Researcher: The target is the DNA-binding transcriptional repressor MarR from Cutibacterium.

Target sequence: MQSTPESRGNLGAEAAETDSAQSMSSPGQGTTDTVPALSAEEELIWRSWLAGTHRLASYLNEQLRLDGLDFTQYEILANLSTAPEGRLSMTTLADLVRQDRSCLVQTISRMEVDGLVSRTADPHDRRGVAASITERGQAVVEQATPHHIRAMRRILIDIVDPEDLNAVGRVMQAILTAEI

Starting binder: MEEIKEELKREFARLWEEGKFGSLEYDPEGRRLKERAREVAREAGYNEEVFLMPIVQVGLYLAIKSR

A model of the two together, with the target as the first chain:
Amino acid sequence: MQSTPESRGNLGAEAAETDSAQSMSSPGQGTTDTVPALSAEEELIWRSWLAGTHRLASYLNEQLRLDGLDFTQYEILANLSTAPEGRLSMTTLADLVRQDRSCLVQTISRMEVDGLVSRTADPHDRRGVAASITERGQAVVEQATPHHIRAMRRILIDIVDPEDLNAVGRVMQAILTAEI
Amino acid sequence: MEEIKEELKREFARLWEEGKFGSLEYDPEGRRLKERAREVAREAGYNEEVFLMPIVQVGLYLAIKSR
């Protein structure tokens, strides 16, 4: 699963809740006066997308819990494990795991209590804080990674034809690069 | 080692920007890059998948952020 399934799922869920009416769009809705309604096929794809992404997130979190992690904690450890000196600024890490700063601070604090990371002063930012992976954190991410890969294969990679996976990649690239 | 990891991240980011993300296993450039990353991991004594997955993930993040 990508870095922030919670963010993607939340966006999709909110859109799904507002798209319950079966009426067609009508004039007088401000900037949407000329926007056509979704077709029946588009609506089914949209609903399937919302349900599918929620199932993916739930399954991946359940599997990671067997290793003592949730998805965000796994992503934090994975990104730190490949960082120079095992260390990243809180700003960079927040961007990578797609969490706002306050949520990241809470997650890092819990991981610090569990001995998976430590916090230090950021040598490149006078008032900044950096997170560093510990020896225990490295061992945990190394133990969890093969389990996580197996989970990703079971829920997505091995059940979809390669051409369809490629199409999903194109869809994701379009979404991630859209200027909206 | 750190210099090599940073280079690999940048190369994966370039491939993503070129639209090769979904066909990395079938693209000759993508295959060579993954094989090189696996060789680096073996020489350093890491499990190849533990090493490779975060590097590809950060590479994709860098490509997205650079926009």

Modeller: Every structure and outcome here is computed, with none measured in an assay.

Researcher: The binder starts without a reliable placement, so Met53 and Ile55 in its third helix and the terminal Arg67 have no known partners. Does p.Met53Trp/p.Ile55His/p.Arg67Leu make it a better binder?

Modeller: No, a worse one by prediction. The mutant has no reliable placement either, so contacts cannot say why.

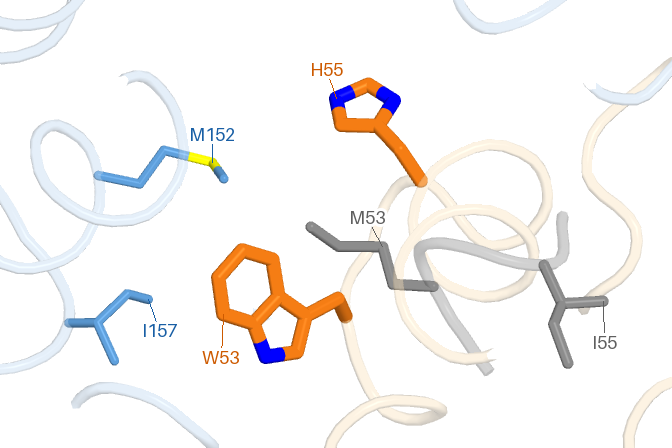
p.Met53Trp/p.Ile55His near target Met152 and Ile157, with the old binder overlaid on the new pose, old side chains gray, new ones orange and target residues blue. Dashes in these pictures mark polar contacts in a single prediction; only those that persist from model to model count as bonds in the text.

Researcher: Does p.Lys5Glu/p.Glu17His/p.Glu49Phe, in the first and third helices, strengthen binding?

Modeller: No, predicted binding gets weaker. Partners are uncertain both before and after, leaving the loss unexplained.

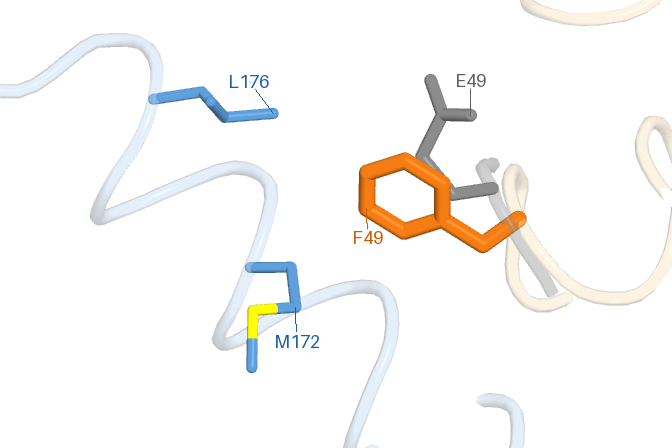
p.Glu49Phe near target Met172 and Leu176, with the old binder overlaid on the new pose.

Researcher: Does p.Ser23Asp/p.Val50Ala, in a loop and the third helix, make it bind better?

Modeller: No, modelled binding stays about the same, and the binder's position is still unsettled.

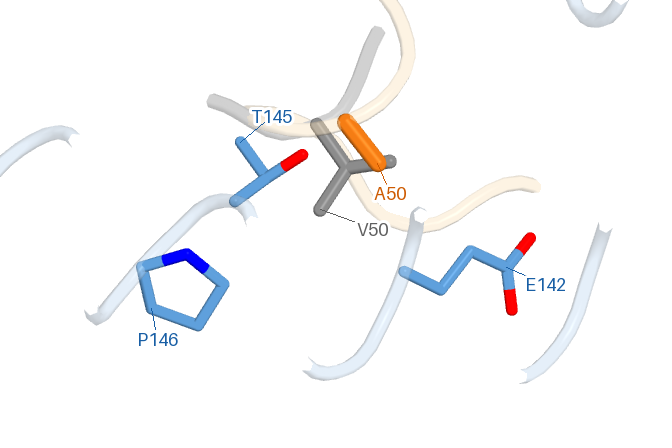
p.Val50Ala with target Glu142, Thr145 and Pro146.

Researcher: Does p.Phe21Tyr/p.Arg67Gln, both outside the helices, sacrifice binding strength?

Modeller: No, predicted strength is preserved, though there are still no trustworthy contacts. The starting binder remains the template.

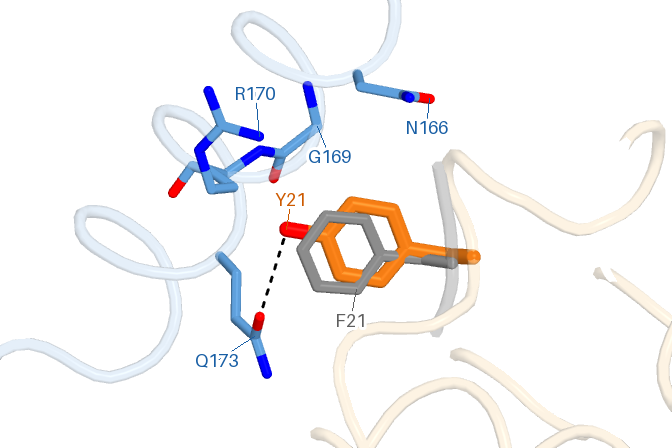
p.Phe21Tyr with target Asn166, Gly169, Arg170 and Gln173.

Researcher: Lys5, Met53 and Val58 likewise lack known partners. Does p.Lys5Arg/p.Met53Tyr/p.Val58Ala make a better binder?

Modeller: Yes, a far better one by prediction, and it becomes the template. The binder now docks convincingly. Arg5 hydrogen-bonds to the backbone of target Thr82, Tyr53 lies against target Tyr74 and Glu75, and Ala58 has no lasting contact. The ring may provide an anchor, but the changes cannot be credited separately.

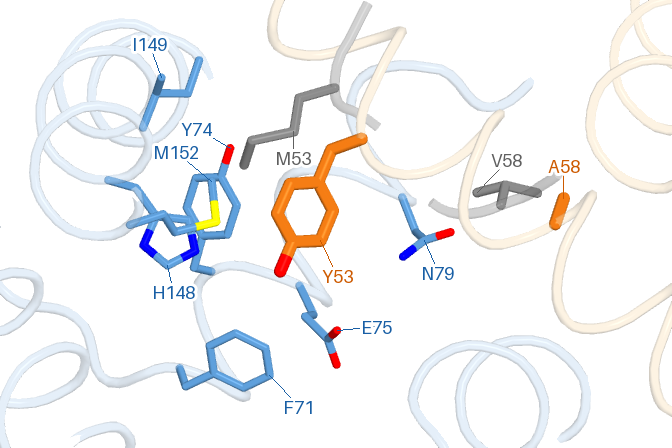
p.Met53Tyr/p.Val58Ala with target Tyr74, Glu75, His148 and Met152.

Researcher: In the third helix, Pro54 rests on target Ala78 and Asn79, and Leu60 grazes target Leu176. Does p.Pro54Arg/p.Leu60Phe strengthen binding?

Modeller: No, computed binding gets weaker. Arg54 hydrogen-bonds to Asn79 and Phe60 presses against Leu176. However, binder Val50 trades target Glu142 for Thr82, and binder Tyr61 leaves target Leu96. The added bulk may shift the helix.

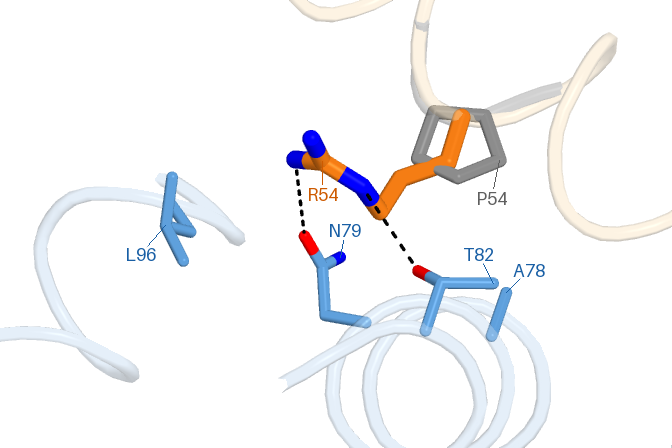
p.Pro54Arg with target Ala78, Asn79, Thr82 and Leu96.

Researcher: Back on the template, Gln57 hydrogen-bonds to target Glu75, one turn from Pro54. Does p.Pro54Gly/p.Gln57Asn make it bind better?

Modeller: Yes, predicted binding goes up, and this is the new template. Gly54 only brushes target Ala78, Asn79 and Thr82, while Asn57 hydrogen-bonds to Asn79 and the Leu96 backbone. Binder Arg5, Glu49 and Tyr53 gain target Pro84, Ile149 and Ala78 respectively, though binder Tyr46 loses its packing on Thr82. Together, the smaller residues may let the helix settle closer.

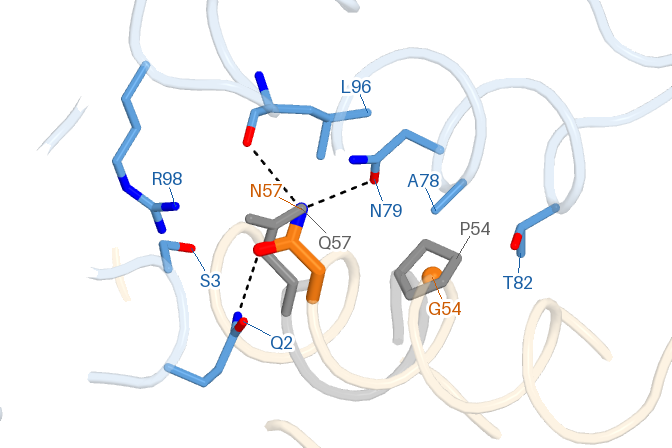
p.Pro54Gly/p.Gln57Asn with target Ala78, Asn79, Thr82, Leu96 and Arg98.

Researcher: Glu17 skims target Gln173, and Ile55 touches target Thr82. Val50 sits among target Ala78, Val141, Glu142 and Thr145, its backbone bonded to Thr82. Does p.Glu17Arg/p.Val50Leu/p.Ile55Leu sacrifice strength?

Modeller: No, modelled strength is preserved, but the template stays. Arg17's backbone hydrogen-bonds to Gln173. Leu50 keeps only Ala78, Val141 and Glu142, Leu55 loses steady contact, and binder Tyr53 packs less against target Glu75 and His148. Gains and losses may cancel.

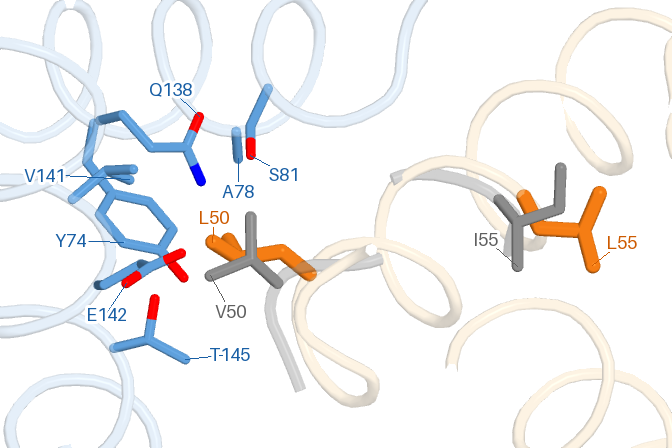
p.Val50Leu/p.Ile55Leu with target Ala78, Val141, Glu142 and Thr145.

Researcher: Arg5 holds the target's Thr82 backbone and Pro84, while loop residue Tyr26 hardly reaches target Pro162. Does p.Arg5Met/p.Tyr26Met make a better binder?

Modeller: No, it is predicted to be no different, so neither change is kept. Met5 leans on Thr82 and Met26 stays marginal. Arginine's hydrogen bond seems dispensable, perhaps because packing replaces it.

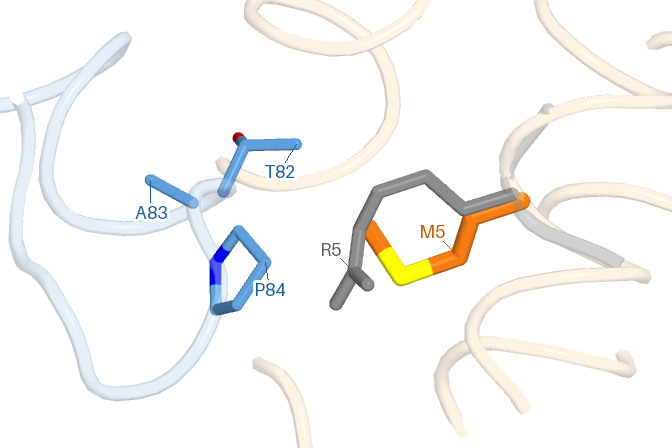
p.Arg5Met with target Thr82, Ala83 and Pro84.

Researcher: Phe51 touches target Thr82, Asn57 bonds to target Asn79 and Leu96, and Arg67 meets target Thr177. Does p.Phe51Asn/p.Asn57Leu/p.Arg67Ser strengthen binding?

Modeller: No, predicted binding gets much weaker, and the docking becomes unreliable again. Leucine's side chain cannot hydrogen-bond, and asparagine offers little of phenylalanine's nonpolar surface. Either could matter, as could the shortened terminal residue.

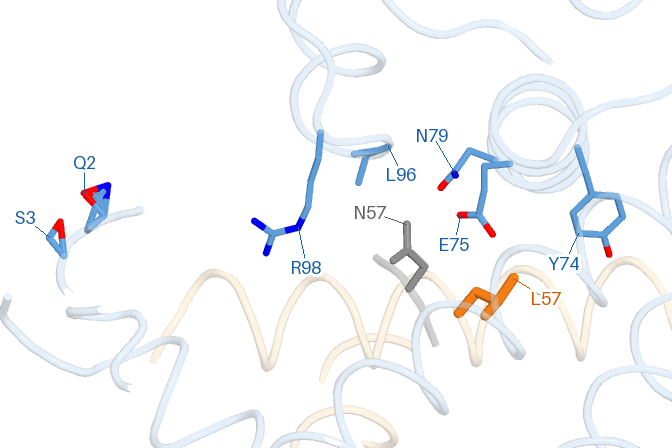
p.Asn57Leu with target Asn79, Leu96 and Arg98.

Researcher: Loop residue Tyr46 brushes target Ser81, Thr82 and Ala83, and Ile64 touches target Leu176. Tyr53 nestles among target Tyr74, Glu75, Ala78 and His148, hydrogen-bonding to Glu75. Does p.Tyr46Lys/p.Tyr53Glu/p.Ile64Ser make it bind better?

Modeller: No, it is expected to bind worse. New hydrogen bonds join Lys46 to the Ser81 backbone, Glu53 to Tyr74, and Ser64 to target Arg98. But Glu53 puts negative charge beside Glu75, and that repulsion, along with lost packing, probably outweighs them.

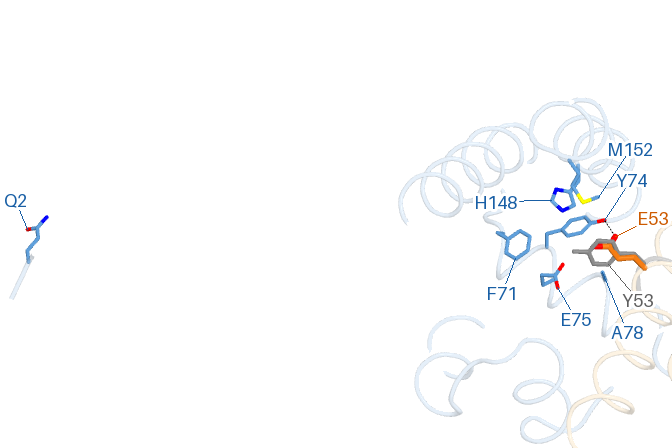
p.Tyr53Glu with target Tyr74, Glu75, Ala78 and His148.

Researcher: Ala58 only grazes target Leu96. With Phe51 on target Thr82, does p.Phe51Met/p.Ala58Val sacrifice strength?

Modeller: Yes, a great deal of predicted strength is sacrificed. Met51 keeps Thr82 and Val58 packs against Leu96, yet binder Arg5, Tyr53 and Ile55 lose target Pro84, His148 and Thr82 respectively. The ring may brace the helix, or valine may crowd it.

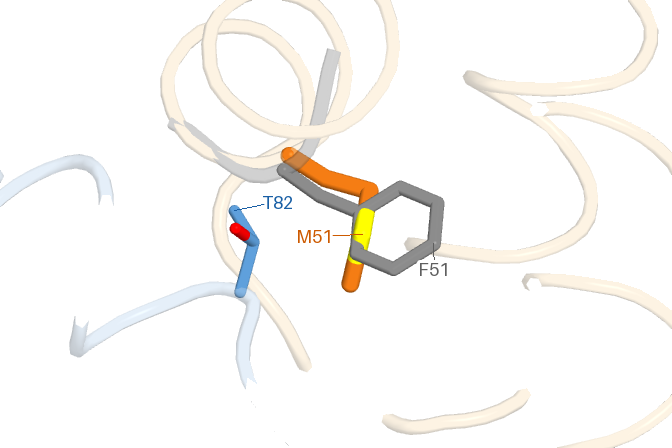
p.Phe51Met with target Thr82.

Researcher: Loop residue Asn47 lies against target Glu142, and Tyr53 has its site by target Tyr74 and Glu75. Does p.Asn47Asp/p.Tyr53Leu make a better binder?

Modeller: No, a worse one in the prediction. Asp47 still touches Glu142, now with like charge. Leu53 scarcely reaches target Tyr74, Thr145 and Met152, and has no hydroxyl for Glu75. Repulsion and an underfilled site are both plausible causes.

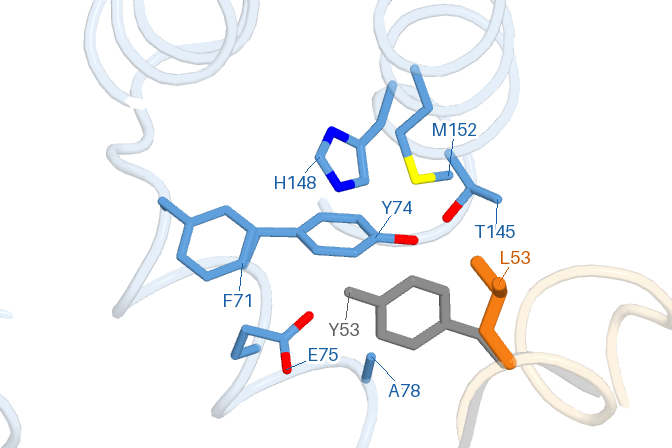
p.Tyr53Leu with target Tyr74, Glu75, Thr145, His148 and Met152.

Researcher: Ala44, in the second helix, has no regular target partner, and Tyr46 only skirts target Ser81 to Ala83. Does p.Ala44Leu/p.Tyr46Leu strengthen binding?

Modeller: Yes, it strengthens predicted binding and becomes the template. Leu44 has no regular partner either, and Leu46 just brushes Ser81, so contacts do not explain the gain. Packing within the binder might.

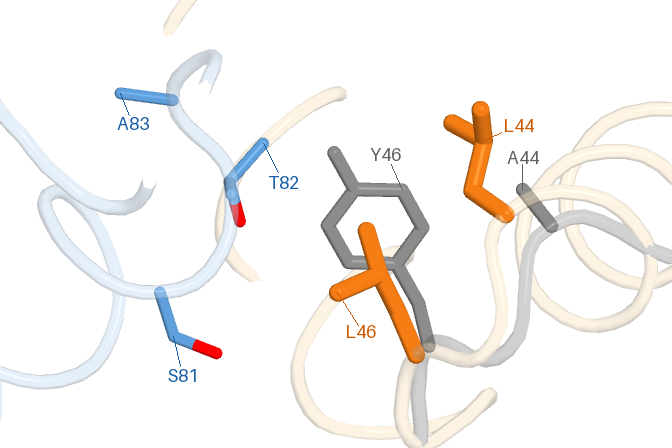
p.Ala44Leu/p.Tyr46Leu with target Ser81, Thr82 and Ala83.

Researcher: Phe21 covers target Asn166, Gly169, Arg170 and Gln173, its backbone bonded to Asn166. Val50 fills the site by target Ala78, Val141, Glu142 and Thr145. Does p.Phe21Tyr/p.Val50Met make it bind better?

Modeller: No, it is predicted to bind far worse. Tyr21 hydrogen-bonds to Gln173 and the Gly169 and Arg170 backbones, but leaves Asn166. Met50 trades Glu142 for target Ser81. Binder Tyr53 loses a hydrogen bond to target His148, and binder Ile55 leaves target Thr82. Either larger side chain may disturb the fit. The earlier neutral mutant with Tyr21 had no settled position, so it cannot separate them.

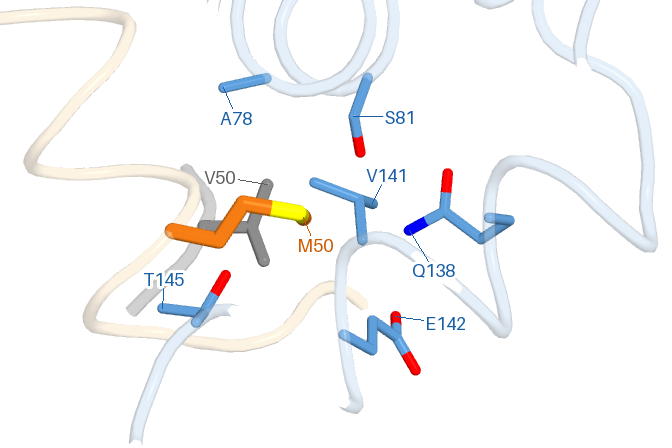
p.Val50Met with target Ala78, Ser81, Val141, Glu142 and Thr145.

Researcher: Which design is best overall, and what does this target want?

Modeller: The template carrying p.Lys5Arg/p.Ala44Leu/p.Tyr46Leu/p.Met53Tyr/p.Pro54Gly/p.Gln57Asn/p.Val58Ala, which docks confidently and is predicted to bind far better than the start.

Final binder: MEEIREELKREFARLWEEGKFGSLEYDPEGRRLKERAREVARELGLNEEVFLYGIVNAGLYLAIKSR

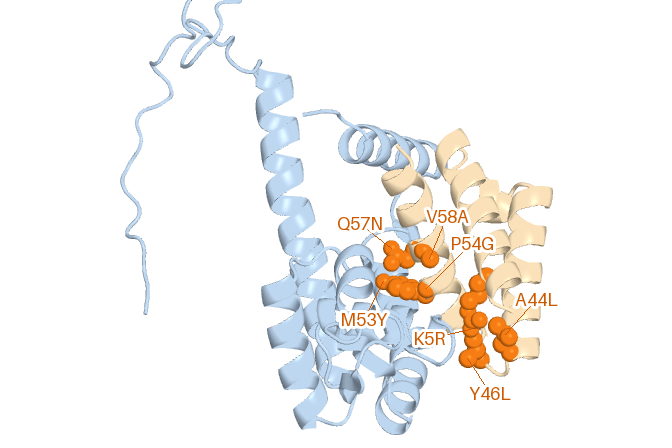
The final complex, with the target pale blue, the binder pale orange and side chains that differ from the start as orange spheres.

Modeller: The predictions favor an interface centred on the binder's third helix, though every change was judged in company. They favor tyrosine at 53, packing among target Tyr74, Glu75, Ala78, His148 and Met152 and hydrogen-bonding to Glu75 and His148. At 57 they favor a short amide, bonding to target Asn79, Arg98 and the Leu96 backbone. Around these go small residues at 54 and 58, a compact branched one at 50, phenylalanine at 51 and leucines at 44 and 46.

Binder Trp16, Phe21 and Ile64 add nonpolar packing along the target helix from Asn166 to Thr177, and binder Tyr61 holds target Asp95 and Leu96. Position 5 appears to accept arginine or methionine.

The predictions disfavor acids facing target Glu75 or Glu142, extra bulk at 54 or 58, and new hydrogen bonds gained at the cost of close packing.